Engineer: The target is a bacterial DUF2283 domain-containing protein, possibly just one domain of it. Its sequence is MKDFKVIYDEEEDILYIAKEGKEEEVVELSPGVNVELDSSGKLIGIELFNASAILKDVIEPLDKRIKAA

The starting antibody Fv, numbered sequentially along each chain, is VH: QVQLVQSGGGVVQPRRSLRLSCAASGFTFSDYVMHWVRQAPGKGLEWVAVISSDGSEKYYADSVKGRFTVSRDNSKNTLYLQMNSLRAEDTSVYYCARQSGMRPSKSPLGTRLATWGQGTLVTVSS VL: QPVLTQPPSASGSPGQRVTISCSGSSSYSERAAVNWYQQLPGTAPKLLIYSNSYRRSGVPDRFSGSKSGTSASLAISGLQSEDEAVYYCAAADSSVPGGVVFGGGTKLTVL

Folding the sequences together gives this model.
Amino acid sequence: MKDFKVIYDEEEDILYIAKEGKEEEVVELSPGVNVELDSSGKLIGIELFNASAILKDVIEPLDKRIKAA
Amino acid sequence: QVQLVQSGGGVVQPRRSLRLSCAASGFTFSDYVMHWVRQAPGKGLEWVAVISSDGSEKYYADSVKGRFTVSRDNSKNTLYLQMNSLRAEDTSVYYCARQSGMRPSKSPLGTRLATWGQGTLVTVSS
Amino acid sequence: QPVLTQPPSASGSPGQRVTISCSGSSSYSERAAVNWYQQLPGTAPKLLIYSNSYRRSGVPDRFSGSKSGTSASLAISGLQSEDEAVYYCAAADSSVPGGVVFGGGTKLTVL
């Protein structure tokens, strides 16, 4: 099995985390969070819209913890 | 800077062939799905073809199926459209476009064509 | 193949708000996300809005998209002369992986 690749599209601000595979179904888990499944129901991809905002929400709290420690 | 630079257009007689090229720069071409979209003079946009990032999957609009072949050379960062058996109704500006994501999808979430080439005019006329 | 219907034209004065509709022809259109493209005269189309309401990076916030049922809208507030263009909605073609159906386009005139 090939590992997942991470691709960030700066023009759309979309983070794509995916491996090779043929997509059978795409499921919207929540607004801006999509998963791609193959014919066996296995995960082959994740799309995150507004990825810079998501990264900021993770990075800022993590940075505060590092500095407070 | 992400760029798609097109070439290969021109005037051609019906039933002849023409090959369009789309040269990519500023991104890892082999990671991206590529499309062709055309626009007849004074008309709207019409999707033509898609090719997966490794070239293993190719799909076409019914209007060109069997006559047009999309291909790519990832070592040269170039996308191609081979147009055979050309008809007057194929007269259009042809655009190449880069899709986000790694694969063509039937998903109702759709296809996003974020980066476009400048367009190449193909005129099919006797 | 699904059909997306747009008004052929729209107009507004500078500073006004204009909306451009995009109506789907089938029940598939309720599920299909709508993208919006702007085509300035003599140029290639430019992606503005994807997945109904997400603005592409660099697109001013006076452009907004929405969708209700089979009908989508592109709204432009604070209309400016440079907004004069043809606007296309687009959605997936359910029959072809990667396929795209475009609306007929709406020619926006700024008075």

What is the site like?

Analyst: Its strands carry hydrophobic I14, Y16 and F49 among acidic residues such as D9, E36 and E47, and its loops add E11, E12 and E20. Binder residues are marked heavy or light; all others are the target's. Every structure here is computed, and every verdict on binding is a prediction, not a measurement.

Engineer: What does the replacement light R56K do?

Analyst: It is predicted to be neutral, so the parent sequence stays. Arginine forms a salt bridge with E11, which lysine only grazes, suggesting that bridge is dispensable.

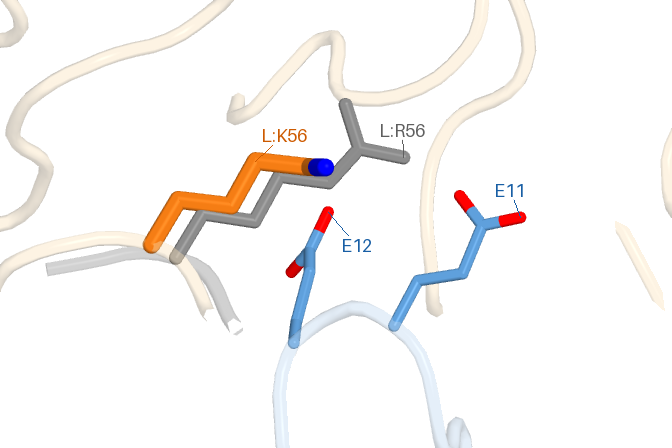
Light R56K near E11 and E12, with the old side chain gray, the new one orange and target residues blue. The close-ups each come from a single predicted structure, whose polar contacts are dashed; the discussion ignores those that don't recur across predictions.

Engineer: And heavy S53H with light Y50M?

Analyst: The pair is predicted to improve binding and enters the parent sequence. In CDR-H2, histidine reaches E20 with a hydrogen bond that serine lacks. Methionine gives up tyrosine's backbone hydrogen bond to E12 and most of its packing. The new bond may be responsible, but neither replacement is isolated.

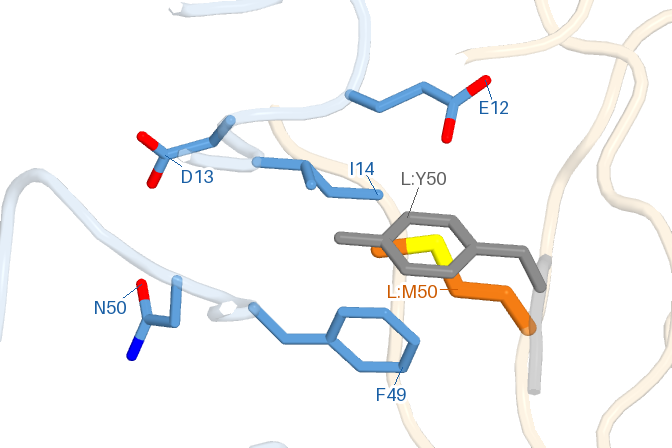
Light Y50M beside E12, I14 and F49.

Engineer: What about heavy R103F and light Y54F?

Analyst: They are predicted to be deleterious and are dropped. The CDR-H3 arginine bridges to E36 and hydrogen-bonds to Y16 and the backbone of K19 and G21; phenylalanine merely rests against E20. Light F54 keeps its packing but loses a hydrogen bond to N50. Losing these polar contacts probably costs.

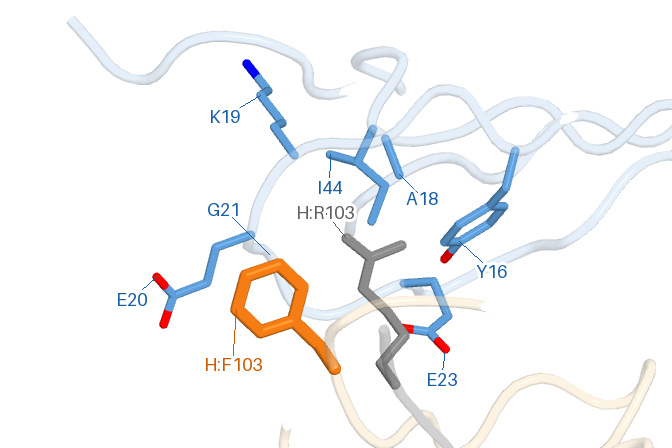
Heavy R103F near Y16, K19, E20 and G21.

Engineer: Heavy L113S alone?

Analyst: This step is predicted to be beneficial, and the serine is kept. Leucine has no lasting target contact, while serine brushes E12. A small polar group may suit that acidic neighbour, though so faint a contact explains little.

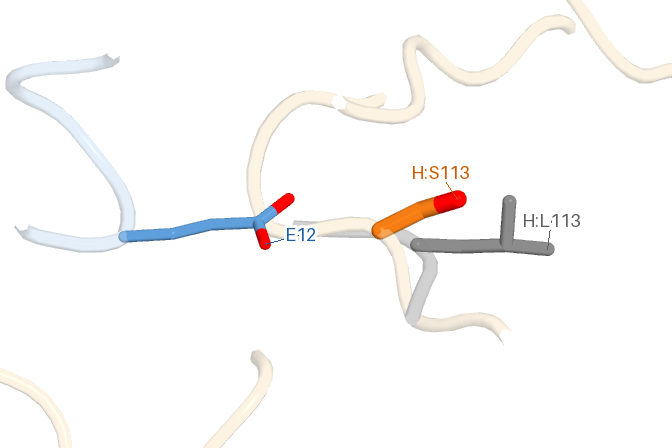
Heavy L113S beside E12.

Engineer: How do heavy D31S and heavy R98Y fare?

Analyst: They are predicted to impair binding, so neither stays. Two salt bridges disappear, heavy D31 to K5 and heavy R98 to D9. Tyrosine still hydrogen-bonds to D9 but cannot offset its charge.

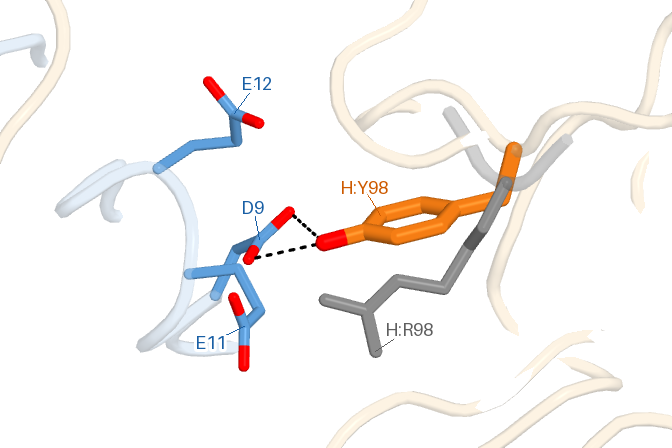
Heavy R98Y near D9, E11 and E12.

Engineer: Take heavy M102R with light S51D.

Analyst: That combination is predicted to be deleterious and is discarded. Methionine lies across K5, Y16, A18 and K19. Arginine gains a bridge to E20 but brings positive charge close to K5. Light D51 touches F49 as serine does, and burying its charge there might also hurt.

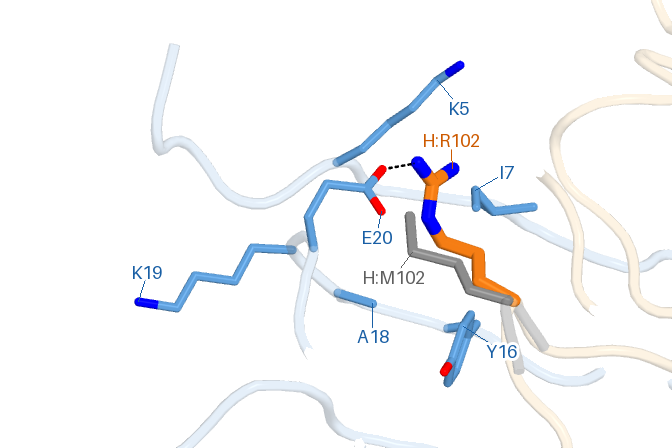
Heavy M102R among K5, Y16, A18 and E20.

Engineer: And heavy S107F?

Analyst: It is predicted to impair binding, so serine remains. The ring extends contact from V26 to E24 and E25, while light M50 loses F49. Those glutamates are probably poor partners for a bulky nonpolar group.

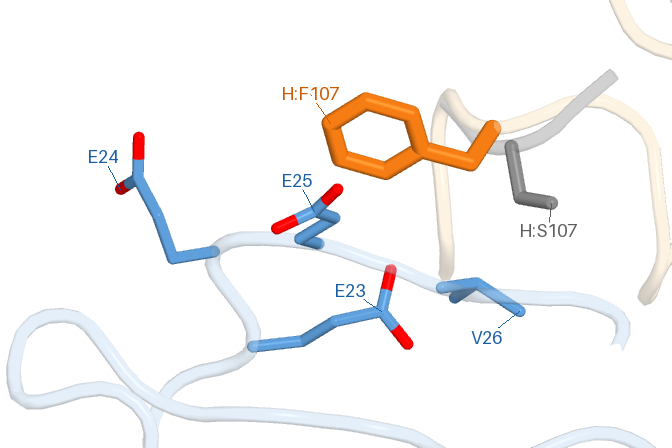
Heavy S107F beside E24, E25 and V26.

Engineer: What comes of heavy S100V and heavy G101A?

Analyst: Binding is predicted to improve, and both join the parent sequence. Valine trades serine's hydrogen bond to D9 for packing against D9 and Y16. Alanine, like glycine, hardly meets Y16, so valine's nonpolar contact is the likelier cause.

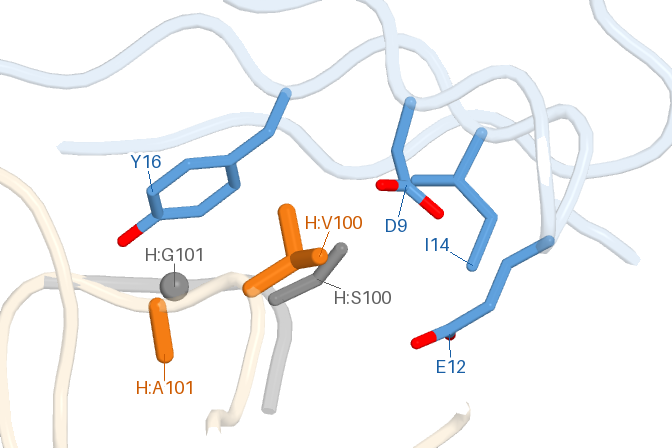
Heavy S100V and G101A near D9, I14 and Y16.

Engineer: Heavy T111V together with light M50S?

Analyst: This is predicted to be strongly deleterious, and the parent sequence stands. Neither threonine nor valine holds a target contact here. Serine forfeits methionine's packing on E12 and F49, and heavy R112 loses its bridge to E12. Light position 50 may need some bulk.

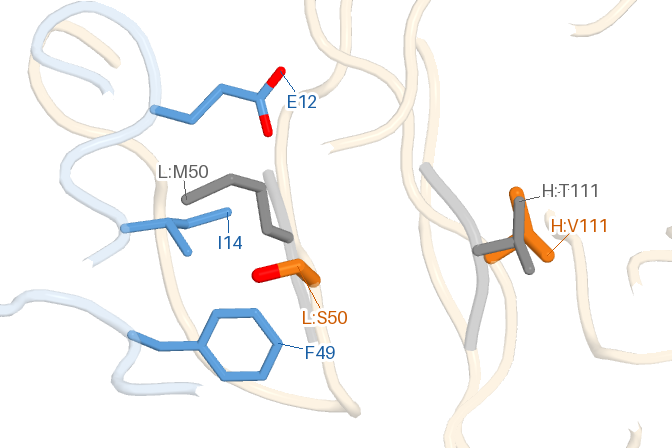
Light M50S and heavy T111V with E12, I14 and F49.

Engineer: What about heavy D31Q and heavy R112K?

Analyst: They are predicted to impair binding severely and are left behind. Glutamine loses the K5 bridge. Arginine spans E12 and E47, whereas lysine, with its smaller charged group, holds only E47. Light S57 also lets go of E10 and E11, so the damage seems to spread.

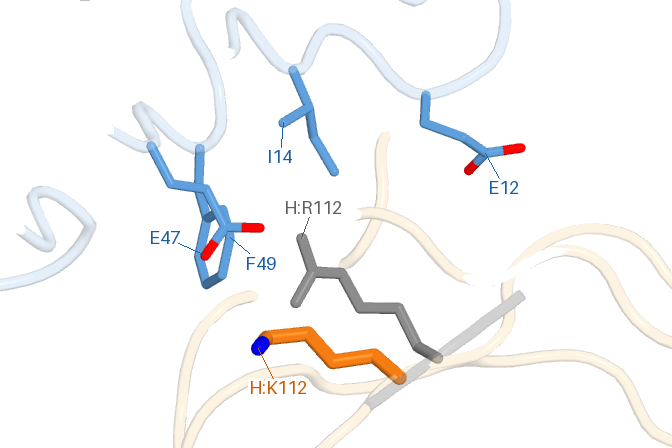
Heavy R112K among E12, E47 and F49.

Engineer: And heavy R103I with heavy T115V?

Analyst: These are predicted to be highly deleterious, so both are rejected. Isoleucine retains none of arginine's contacts, the binder shifts, and heavy M102 leaves Y16. Heavy position 115 has no stable contact either way, which points toward arginine as an anchor.

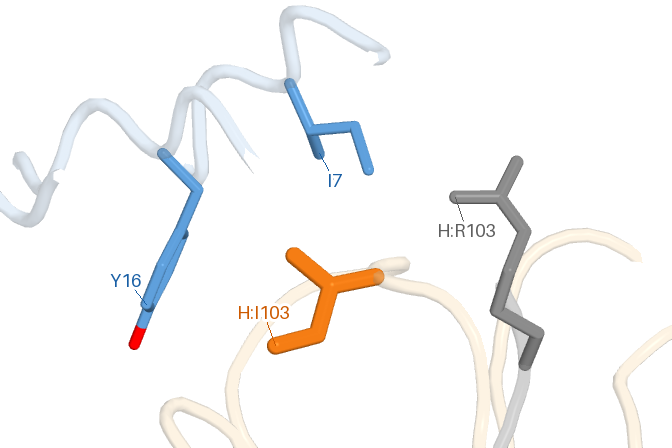
Heavy R103I with I7 and Y16, the old binder overlaid on the new pose.

Engineer: How about heavy A101G and heavy S113L?

Analyst: The two reversions are predicted to impair binding and are not adopted. Glycine skims Y16 as alanine does, while leucine loses serine's faint touch on E12. That agrees with the earlier preference for serine over leucine.

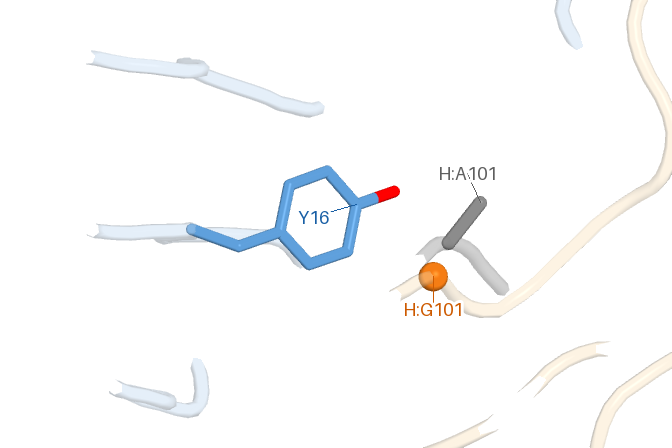
Heavy A101G beside Y16.

Engineer: Heavy D31E plus heavy S113R?

Analyst: The step is predicted to be neutral, leaving the parent sequence unchanged. Arginine adds bridges to E12 and E47 and packs against I14 and F49, but the K5 bridge goes, as do heavy L109's contacts with E28 and N34. Gains and losses may cancel.

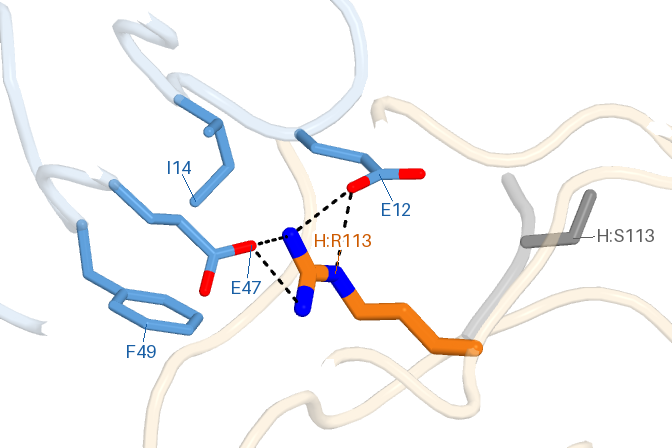
Heavy S113R near E12, I14, E47 and F49, the old binder overlaid on the new pose.

Engineer: What do heavy A101G, G110A, T111V and A114L do together?

Analyst: They are predicted to be beneficial, and all four are carried forward. Unlike threonine, heavy V111 settles against I14, E47 and F49, with a backbone hydrogen bond to E47. Heavy G101 and A110 touch the target only faintly, and heavy L114 gives up alanine's contact with E12. Since valine made no contact in its earlier step, its new neighbours may reshape the loop to place it.

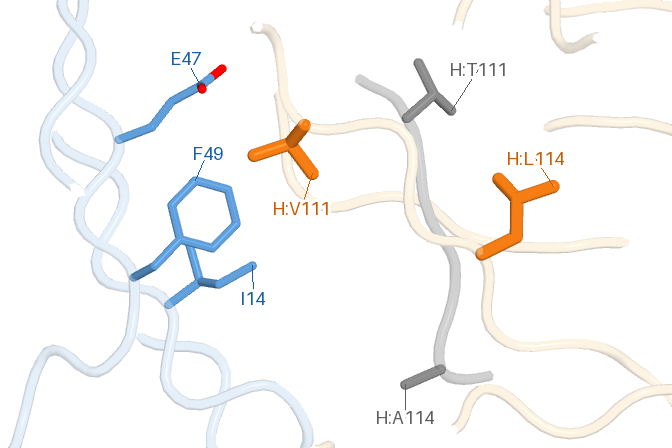
Heavy T111V and A114L with I14, E47 and F49, the old binder overlaid on the new pose.

Engineer: And heavy G101Y with heavy R103E?

Analyst: A large impairment of binding is predicted, so neither is retained. No reliable pose emerges, leaving the new contacts unknown. Plausibly, glutamate repels E36, arginine's former partner, and tyrosine crowds Y16.

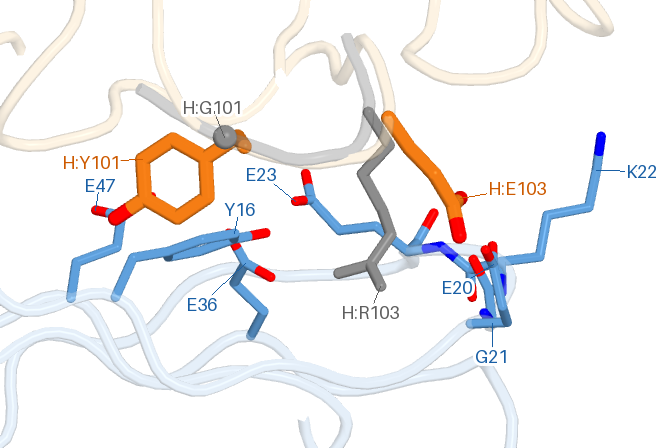
Heavy R103E and G101Y near Y16, E20 and E36, the variant overlaid on the earlier design's pose.

Engineer: What about heavy A110G and light M50Y?

Analyst: They are predicted to be neutral, and the parent sequence holds. Tyrosine recovers its backbone bond to E12 and packing on I14 and F49, while glycine, like alanine, makes only glancing contacts. Heavy R98 loses its bridge to E11, perhaps offsetting the gain.

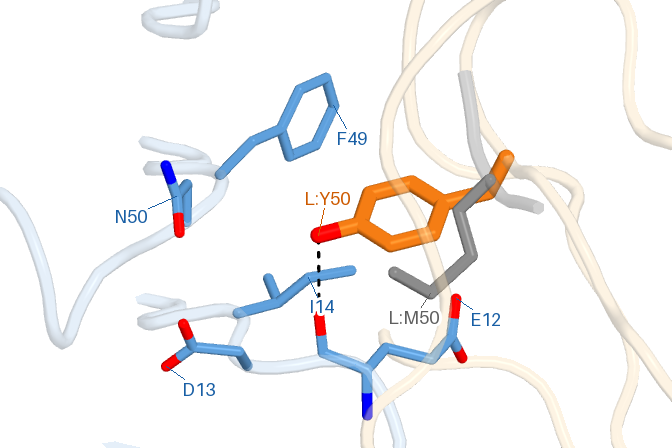
Light M50Y beside E12, I14 and F49.

Engineer: And heavy H53D, G101T and V111T with light M50Y?

Analyst: The set is predicted to be strongly deleterious and is dropped. Aspartate replaces histidine's hydrogen bond to E20 with a like charge. Heavy T111 keeps F49 but loses I14 and E47. Heavy T101 bonds to Y16 and light Y50 regains its contacts, apparently without compensating.

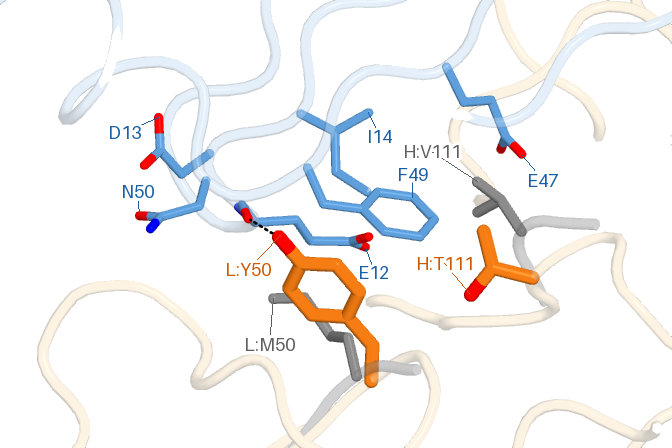
Light M50Y and heavy V111T near E12, I14, E47 and F49.

Engineer: Which design is best overall?

Analyst: It carries heavy S53H, S100V, G110A, T111V, L113S and A114L, plus light Y50M. It is predicted to bind far better than the start, with a confidently modelled interface. Its sequence is VH: QVQLVQSGGGVVQPRRSLRLSCAASGFTFSDYVMHWVRQAPGKGLEWVAVISHDGSEKYYADSVKGRFTVSRDNSKNTLYLQMNSLRAEDTSVYYCARQVGMRPSKSPLAVRSLTWGQGTLVTVSS VL: QPVLTQPPSASGSPGQRVTISCSGSSSYSERAAVNWYQQLPGTAPKLLIMSNSYRRSGVPDRFSGSKSGTSASLAISGLQSEDEAVYYCAAADSSVPGGVVFGGGTKLTVL

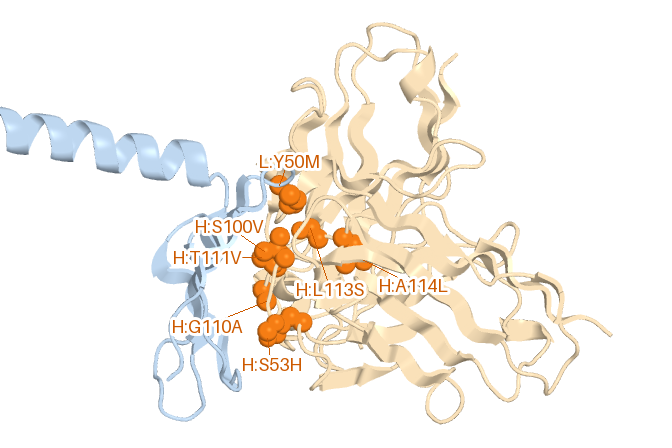
The final complex, target pale blue and binder pale orange, with side chains that differ from the start as orange spheres.

Engineer: So what does this target want?

Analyst: The predictions favor a CDR-H3 that combines positive charge with compact nonpolar packing, though most of the evidence comes from grouped replacements. Heavy R103 holds E36 and the nearby loop backbone, heavy R98 pairs with D9 and E11, and heavy V100, M102 and V111 cover I14, Y16, A18 and F49. They also favor a hydrogen-bonding partner for E20 at heavy 53, serine over leucine at heavy 113, and methionine or tyrosine at light 50. They argue against acids facing E20 or E36, positive charge beside K5, a bulky ring at heavy 107, and giving up heavy R103. Heavy R112 is also best left alone, although it makes no steady contact in the final model.